# Designing a minibinder for FlgN

The target is the flagellar biosynthesis protein FlgN from an unclassified member of the Planctomycetota.

Target sequence: MKNARIEIIAAQMTAVLQEDAKNLQAALTRLNDLRASLLKRDPASLEDLLAVIKSEQDAYAINESRRNELRAQAAIELGCPIQEMNISRLIPHIGQRTSTRLLAAKAQIQELTAKLRTEYFATASLLSECARFNRQLVNALLGGKSQVTTYNCRGNHSQQLKSAMVNLQL

Starting binder: MSDKEIEKKMEIAIRFLEFHEEALELFIFIAKVFGEDPSKKVIEILEYVKTLKAALKVYLKAFRNKDEKEAKKVKKFLEKLLEEED

In silico complex, binder last:
Amino acid sequence: MKNARIEIIAAQMTAVLQEDAKNLQAALTRLNDLRASLLKRDPASLEDLLAVIKSEQDAYAINESRRNELRAQAAIELGCPIQEMNISRLIPHIGQRTSTRLLAAKAQIQELTAKLRTEYFATASLLSECARFNRQLVNALLGGKSQVTTYNCRGNHSQQLKSAMVNLQL
Amino acid sequence: MSDKEIEKKMEIAIRFLEFHEEALELFIFIAKVFGEDPSKKVIEILEYVKTLKAALKVYLKAFRNKDEKEAKKVKKFLEKLLEEED
């Protein structure tokens, strides 16, 4: 029966989205690990982190393929173009228990995606600060003047650069 | 400051640049694995860090070899690079 097939697709989509949530949580953890490695200045932790991400990437690609397959199956069952297929189009065709679980999984994905975007921006900002530190370091080595690229560091700019050079003795 | 002390500080600076280059590459890899395009700004920062590292390595080599002409040329390149980054 058509509704029985749509119910199965919706349940499988819920499982795929629940696995997506695990993958998004892993991505957040990897970004936190990256920031920790930057703060500790530990190259070995960057190598370990790369290895972990490489071991995880196949699982992410597999789940993306499953999601696309289910989206295509749903589009066929509902008789709509795949570009127009979304969870909202499934809801009228499934029972309340299935729709509640599917919508909860969707909401979790939306929350994690927003959080991931925020963490990407925070990590990018930290990397930009690291690049600014590198410029100041090299400029100090050359005996030159650094342009102020940090917020409100006017009074301590020279002292900050001199302190960084002294602290590099390790 | 002695020449040996200056060399040591250059070596430390190169290590920091290598570390940050690796971190930037890893950040870009994370974005790609999770289906995000890395921002143009992040890619530009990576290229800048690579260029700065390469120039500093050439400068250190010239400094060690006491090649004052080469060191002066690379120092001018480095100074331009530090000004144009913004």

All structures and binding changes described here are computational predictions, not experimental observations.

## The first helix and its aromatic side chains

Design 1. How do the binder edits F27Y, I45K and D86N compare with the starting design, the initial reference?

Prediction: The design ranks far lower. Binder F27 lies among target L31, L34, Y120, T123, A124 and L127, whereas tyrosine loses L31 and L34 as the binder shifts. Binder K45 also leaves target S128. A hydroxyl may be unwelcome in this largely nonpolar pocket, though its effect is not isolated.

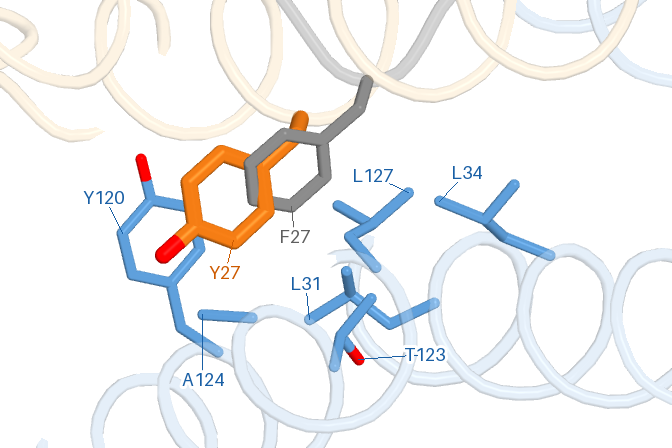
F27Y, with the old side chain in gray, the new one in orange, and target L31, L34, Y120 and L127 in blue. Only one of the repeated predictions is pictured each time, with dashes for its possible hydrogen bonds; the text counts only contacts that most of the models share.

Design 2. What follows from K8E, E22F and F34W?

Prediction: Predicted binding is much weaker. Binder F34 rests against target A27 and Y60, but tryptophan sits by T113 and L116 instead, perhaps because it is too large for the original site. Binder F22 settles against target L46 and L50, while binder A23 and L26 lose L46. Position 8 has no lasting contact either way.

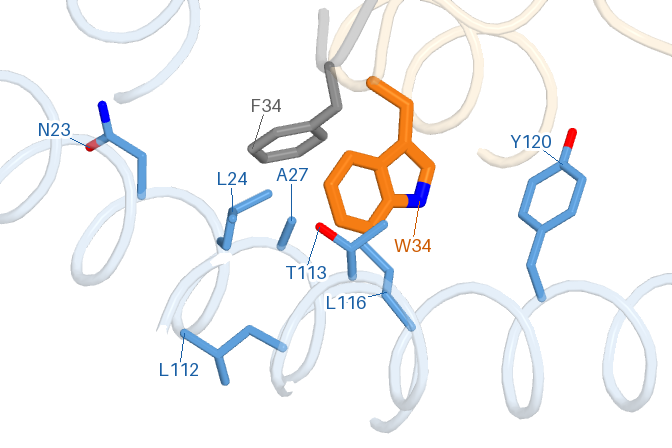
F34W with target A27, T113, L116 and Y120.

Design 3. How does the binder fare with M1P and F19L?

Prediction: It greatly underperforms the reference in silico. Binder F19 spans target L38, R41, D42, P43 and L46, while leucine keeps only P43 and L46. The binder moves, and its L26 loses target L46 and L49. With position 1 off the interface, the missing ring is a plausible cause, at least in this sequence.

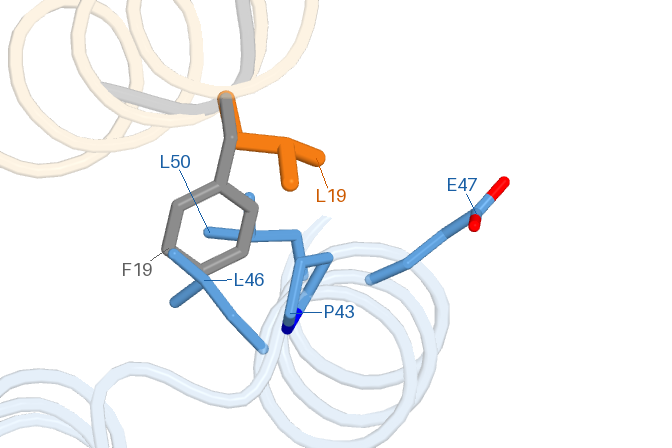
F19L near target P43, L46, E47 and L50, with the old binder overlaid on the new pose.

Design 4. Where does a design with F16N, A23G and L52Q rank?

Prediction: It ranks higher and becomes the reference, so all three edits carry forward. Binder F16 lies against target R41, F133 and L168, and asparagine trades these contacts for a hydrogen bond to R41. A small polar group may suit that charged neighbor. Binder G23 only grazes target L38 and L46, which alanine contacts, and Q52 in the second helix keeps target V138. No single edit can take the credit.

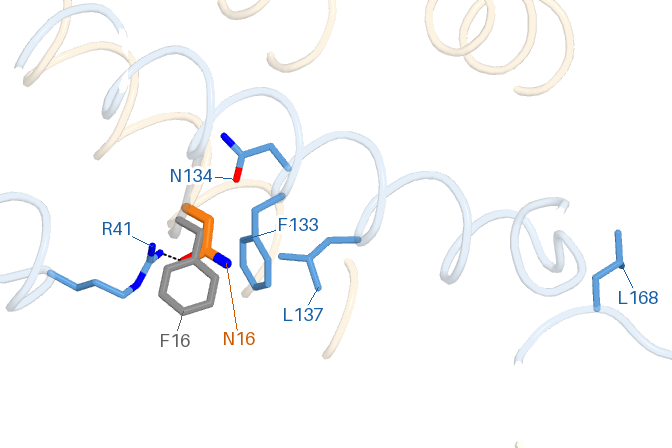
F16N with target R41, F133, N134, L137 and L168.

Design 5. What is the effect of M10L, N16Y and F29K?

Prediction: Predicted binding is far weaker than for the new reference. Binder Y16 leans on target R41 and N134 without the hydrogen bond, and L10 only brushes target L141. Binder F29 covers target L50, I53 and K54, but lysine retains just L50 in a shifted pose. Lost nonpolar contact and a positive charge near target K54 could both contribute.

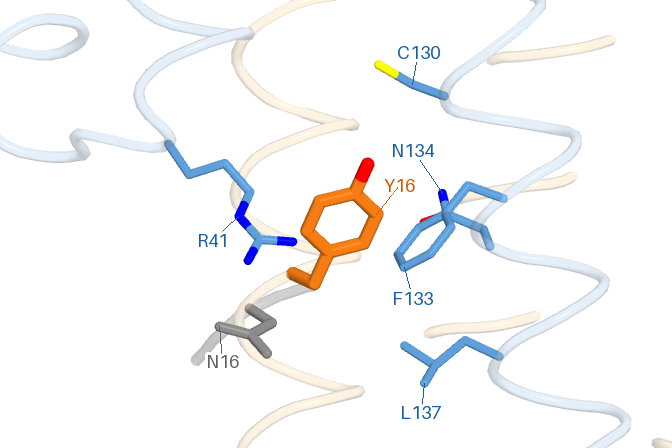
N16Y with target R41, C130, F133, N134 and L137.

Design 6. What happens with M10R and F27W?

Prediction: This pair ranks far lower. Binder R10 still meets target L141, but W27 loses target L31, and binder V33 loses target I53. Tyrosine at position 27 also gives up L31, which suggests that phenylalanine fits this pocket better than either larger side chain. Neither replacement is tested alone.

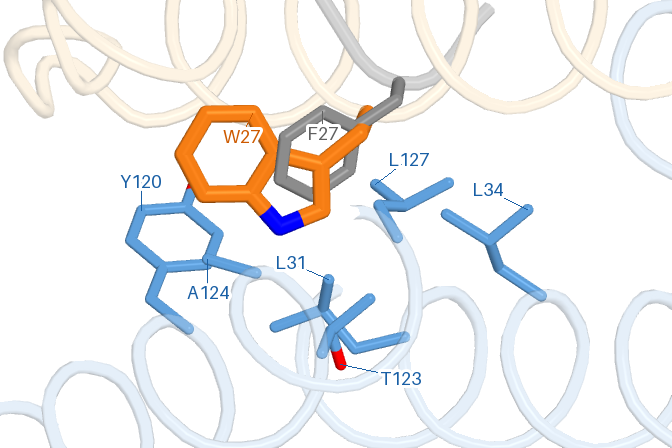
F27W among target L31, L34, Y120, T123, A124 and L127.

## The two ends of the first helix's binding face

Design 7. How do A13I and A31Q compare with the reference?

Prediction: The design outperforms it in silico and becomes the reference, with both edits kept. Binder A13 hardly reaches target L141, whereas isoleucine nestles against L137, V138 and L141. Binder position 31 contacts target Y120 before and after. Filling the hydrophobic patch is the likelier explanation, although the edits arrive together.

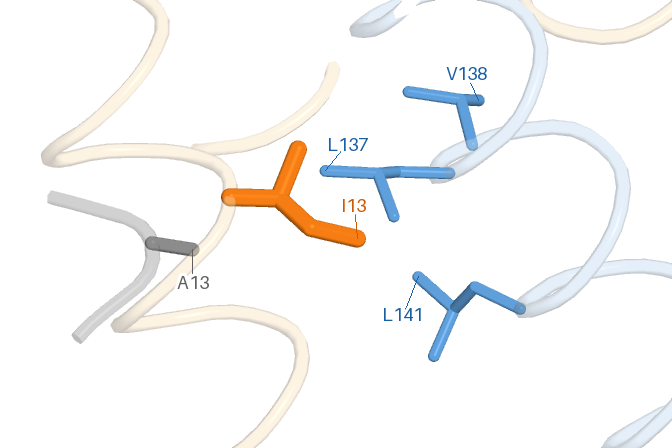
A13I with target L137, V138 and L141.

Design 8. What comes of F29M, E36V and L78E?

Prediction: Predicted binding is much weaker. Binder M29 keeps target L50 and I53 but loses K54, and V36 stays on target Y120. In the third helix, glutamate only skims target L142, where binder L78 rests, and binder L82 loses target V138. A charge beside these nonpolar residues may be costly, as may removing the ring at position 29.

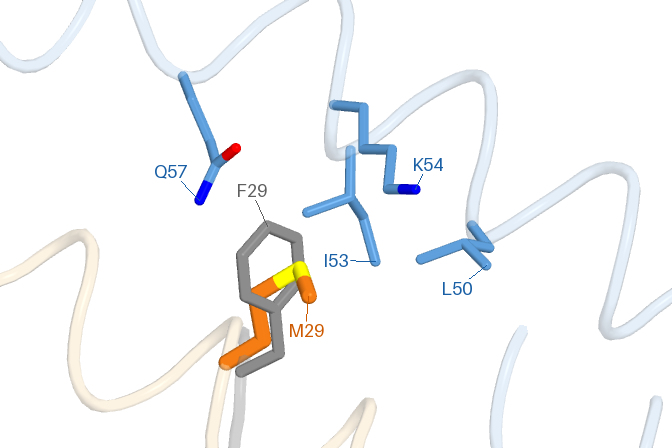
F29M with target L50, I53, K54 and Q57.

## Core contacts and their margins

Design 9. Where do I12A, L24F and D86P leave the binder?

Prediction: It ranks about level with the reference, which stays. Binder position 24 meets target L127 as either leucine or phenylalanine, so the ring finds no new partner. The pose changes, and contacts with target R135 are reshuffled: binder P86 touches it and E84 gains a backbone hydrogen bond, while E85 no longer rests against it.

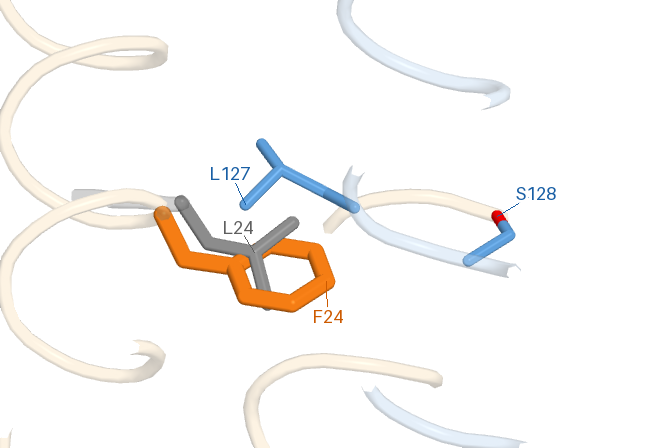
L24F beside target L127 and S128.

Design 10. What do I12A and E70A do?

Prediction: Predicted binding is essentially unchanged. Neither binder position has a persistent target contact before or after, which probably explains why trimming them matters little. The binder does shift, and its F34 loses target N23.

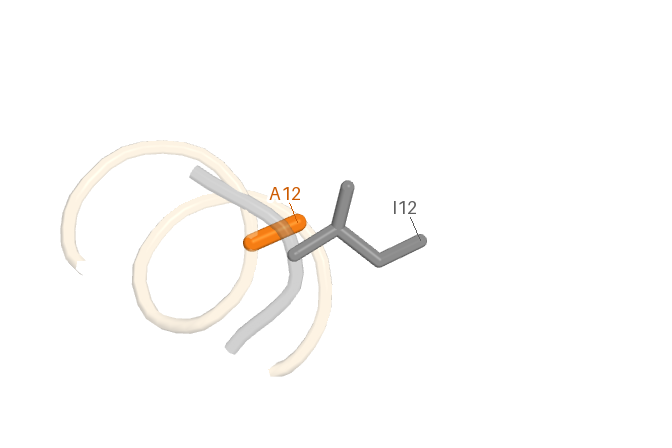
I12A, with no target residue close enough to be drawn.

Design 11. How does the combination of F19L, V33Q and F34N perform?

Prediction: It roughly matches the reference in silico and is not kept. Binder L19 holds target R41, P43 and L46 but loses L38 and D42. Binder Q33 keeps target Y60 while losing I53 and Q57. In the shifted pose, binder N34 leaves target N23 and A27, reaches L116 and hydrogen-bonds to Y60, possibly offsetting the losses. F19L also appears in design 3, so the large drop there cannot mean that leucine is always harmful.

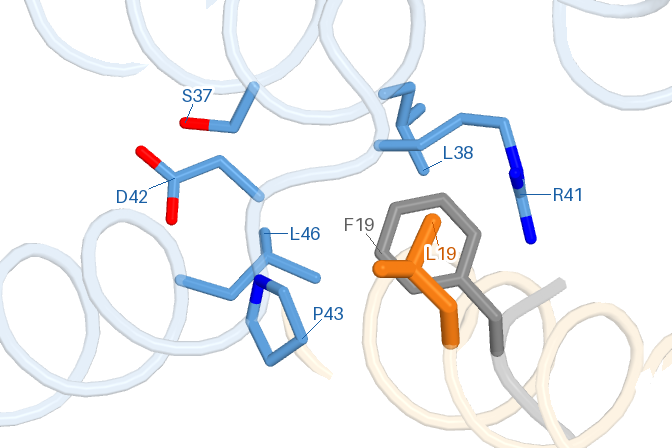
F19L with target L38, R41, D42, P43 and L46.

Design 12. What is the result of I13W and E83Q?

Prediction: The design underperforms in silico by a wide margin. Binder W13 still meets target L137 and L141 but loses V138, and Q83 gives up only a faint contact with target Q159. Taken with design 7, this suggests a size preference at position 13, with alanine too short and tryptophan too bulky.

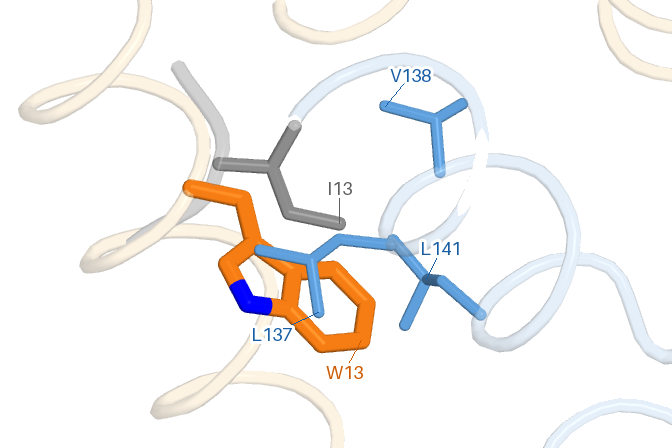
I13W with target L137, V138 and L141.

Design 13. How do I12A and L24F fare without D86P?

Prediction: The ranking is about the same as for the reference. The binder repositions, but its F24 contacts target L127 just as leucine does, and position 12 remains off the interface. Comparison with design 9 suggests that D86P adds little.

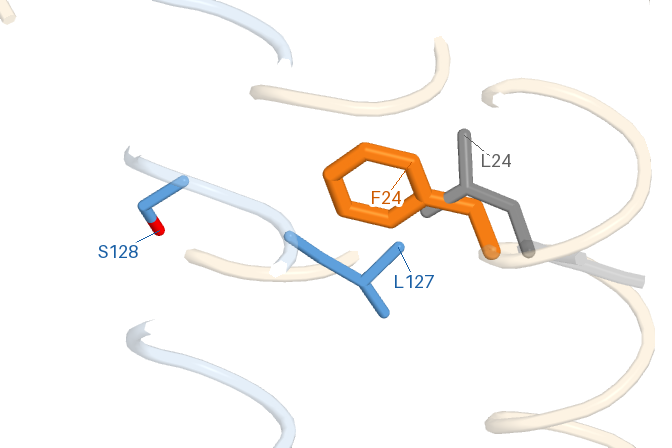
L24F with target L127 and S128.

## The outer edges of the interface

Design 14. What effect do T51N and K75L have?

Prediction: Predicted binding is weaker. Binder position 51, in the second helix, has no lasting target contact in either form. Position 75, in the third, lies against target L142 as lysine or leucine. The contacts do not explain the decline.

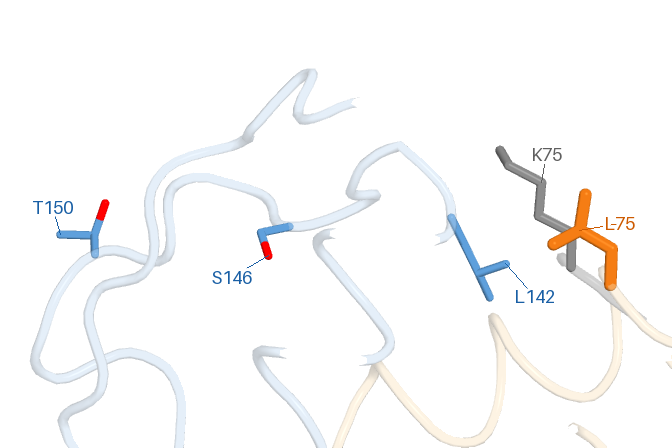
K75L near target L142, S146 and T150.

Design 15. Where does a design with V33Q, F34N and E36S rank?

Prediction: It ranks on a par with the reference, which is retained. As in design 11, the binder shifts, its N34 hydrogen-bonds to target Y60, its Q33 loses target I53 and Q57, and its F29 loses target L50 and K54. Binder S36 keeps target Y120. This edge seems to accept polar side chains without gaining from them.

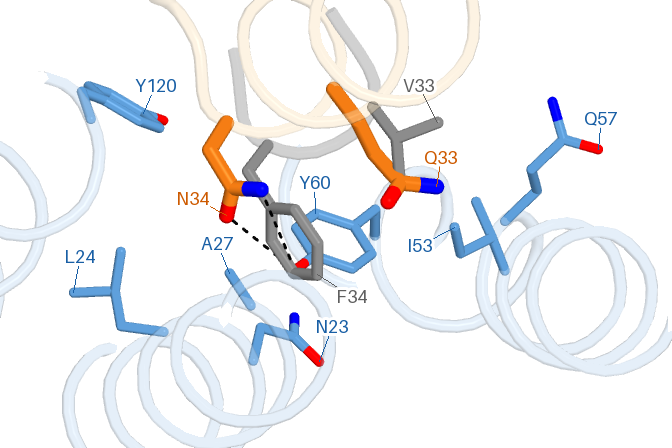
F34N and V33Q with target N23, A27, I53, Q57, Y60 and Y120.

## The interface as a whole

The best overall is design 7, which ranks far higher than the start and carries A13I, F16N, A23G, A31Q and L52Q.

Final binder: MSDKEIEKKMEIIIRNLEFHEEGLELFIFIQKVFGEDPSKKVIEILEYVKTQKAALKVYLKAFRNKDEKEAKKVKKFLEKLLEEED

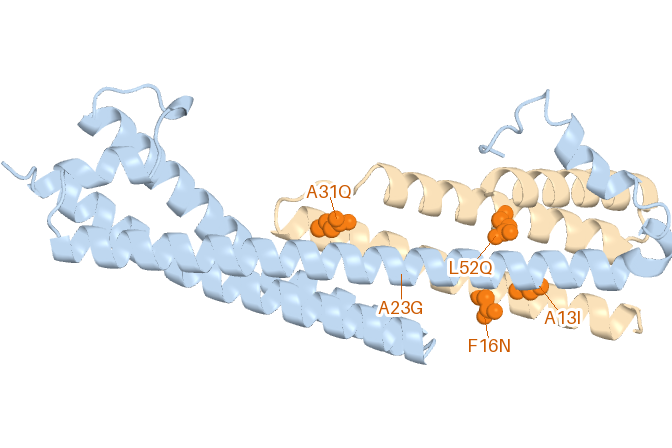
The final complex, with the target in pale blue, the binder in pale orange and side chains that differ from the start as orange spheres.

The predictions favor a long, mostly hydrophobic face on the binder's first helix. They point to a medium-sized aliphatic side chain at position 13, against target L137, V138 and L141. They also favor phenylalanine at 27, between target L31, L34 and the Y120 to L127 stretch, and at 29, over target L50, I53 and K54. Nonpolar binder residues F19, L26 and I30 extend this face, and H20 hydrogen-bonds to the backbone of target L127. From the other helices, binder Y48, Y59, L78 and L82 cover the target from R135 to L142.

Polar side chains appear to fit where they find a partner, as binder N16 does with target R41 in design 4. Binder positions 12, 24, 33 and 34 tolerate some change, and leucine at 19 is tolerated in one combination.

The predictions weigh against tryptophan at binder positions 13, 27 and 34, tyrosine at 16 and 27, lysine or methionine at 29, and glutamate at 78. Because every design combines edits, each of these preferences remains an inference.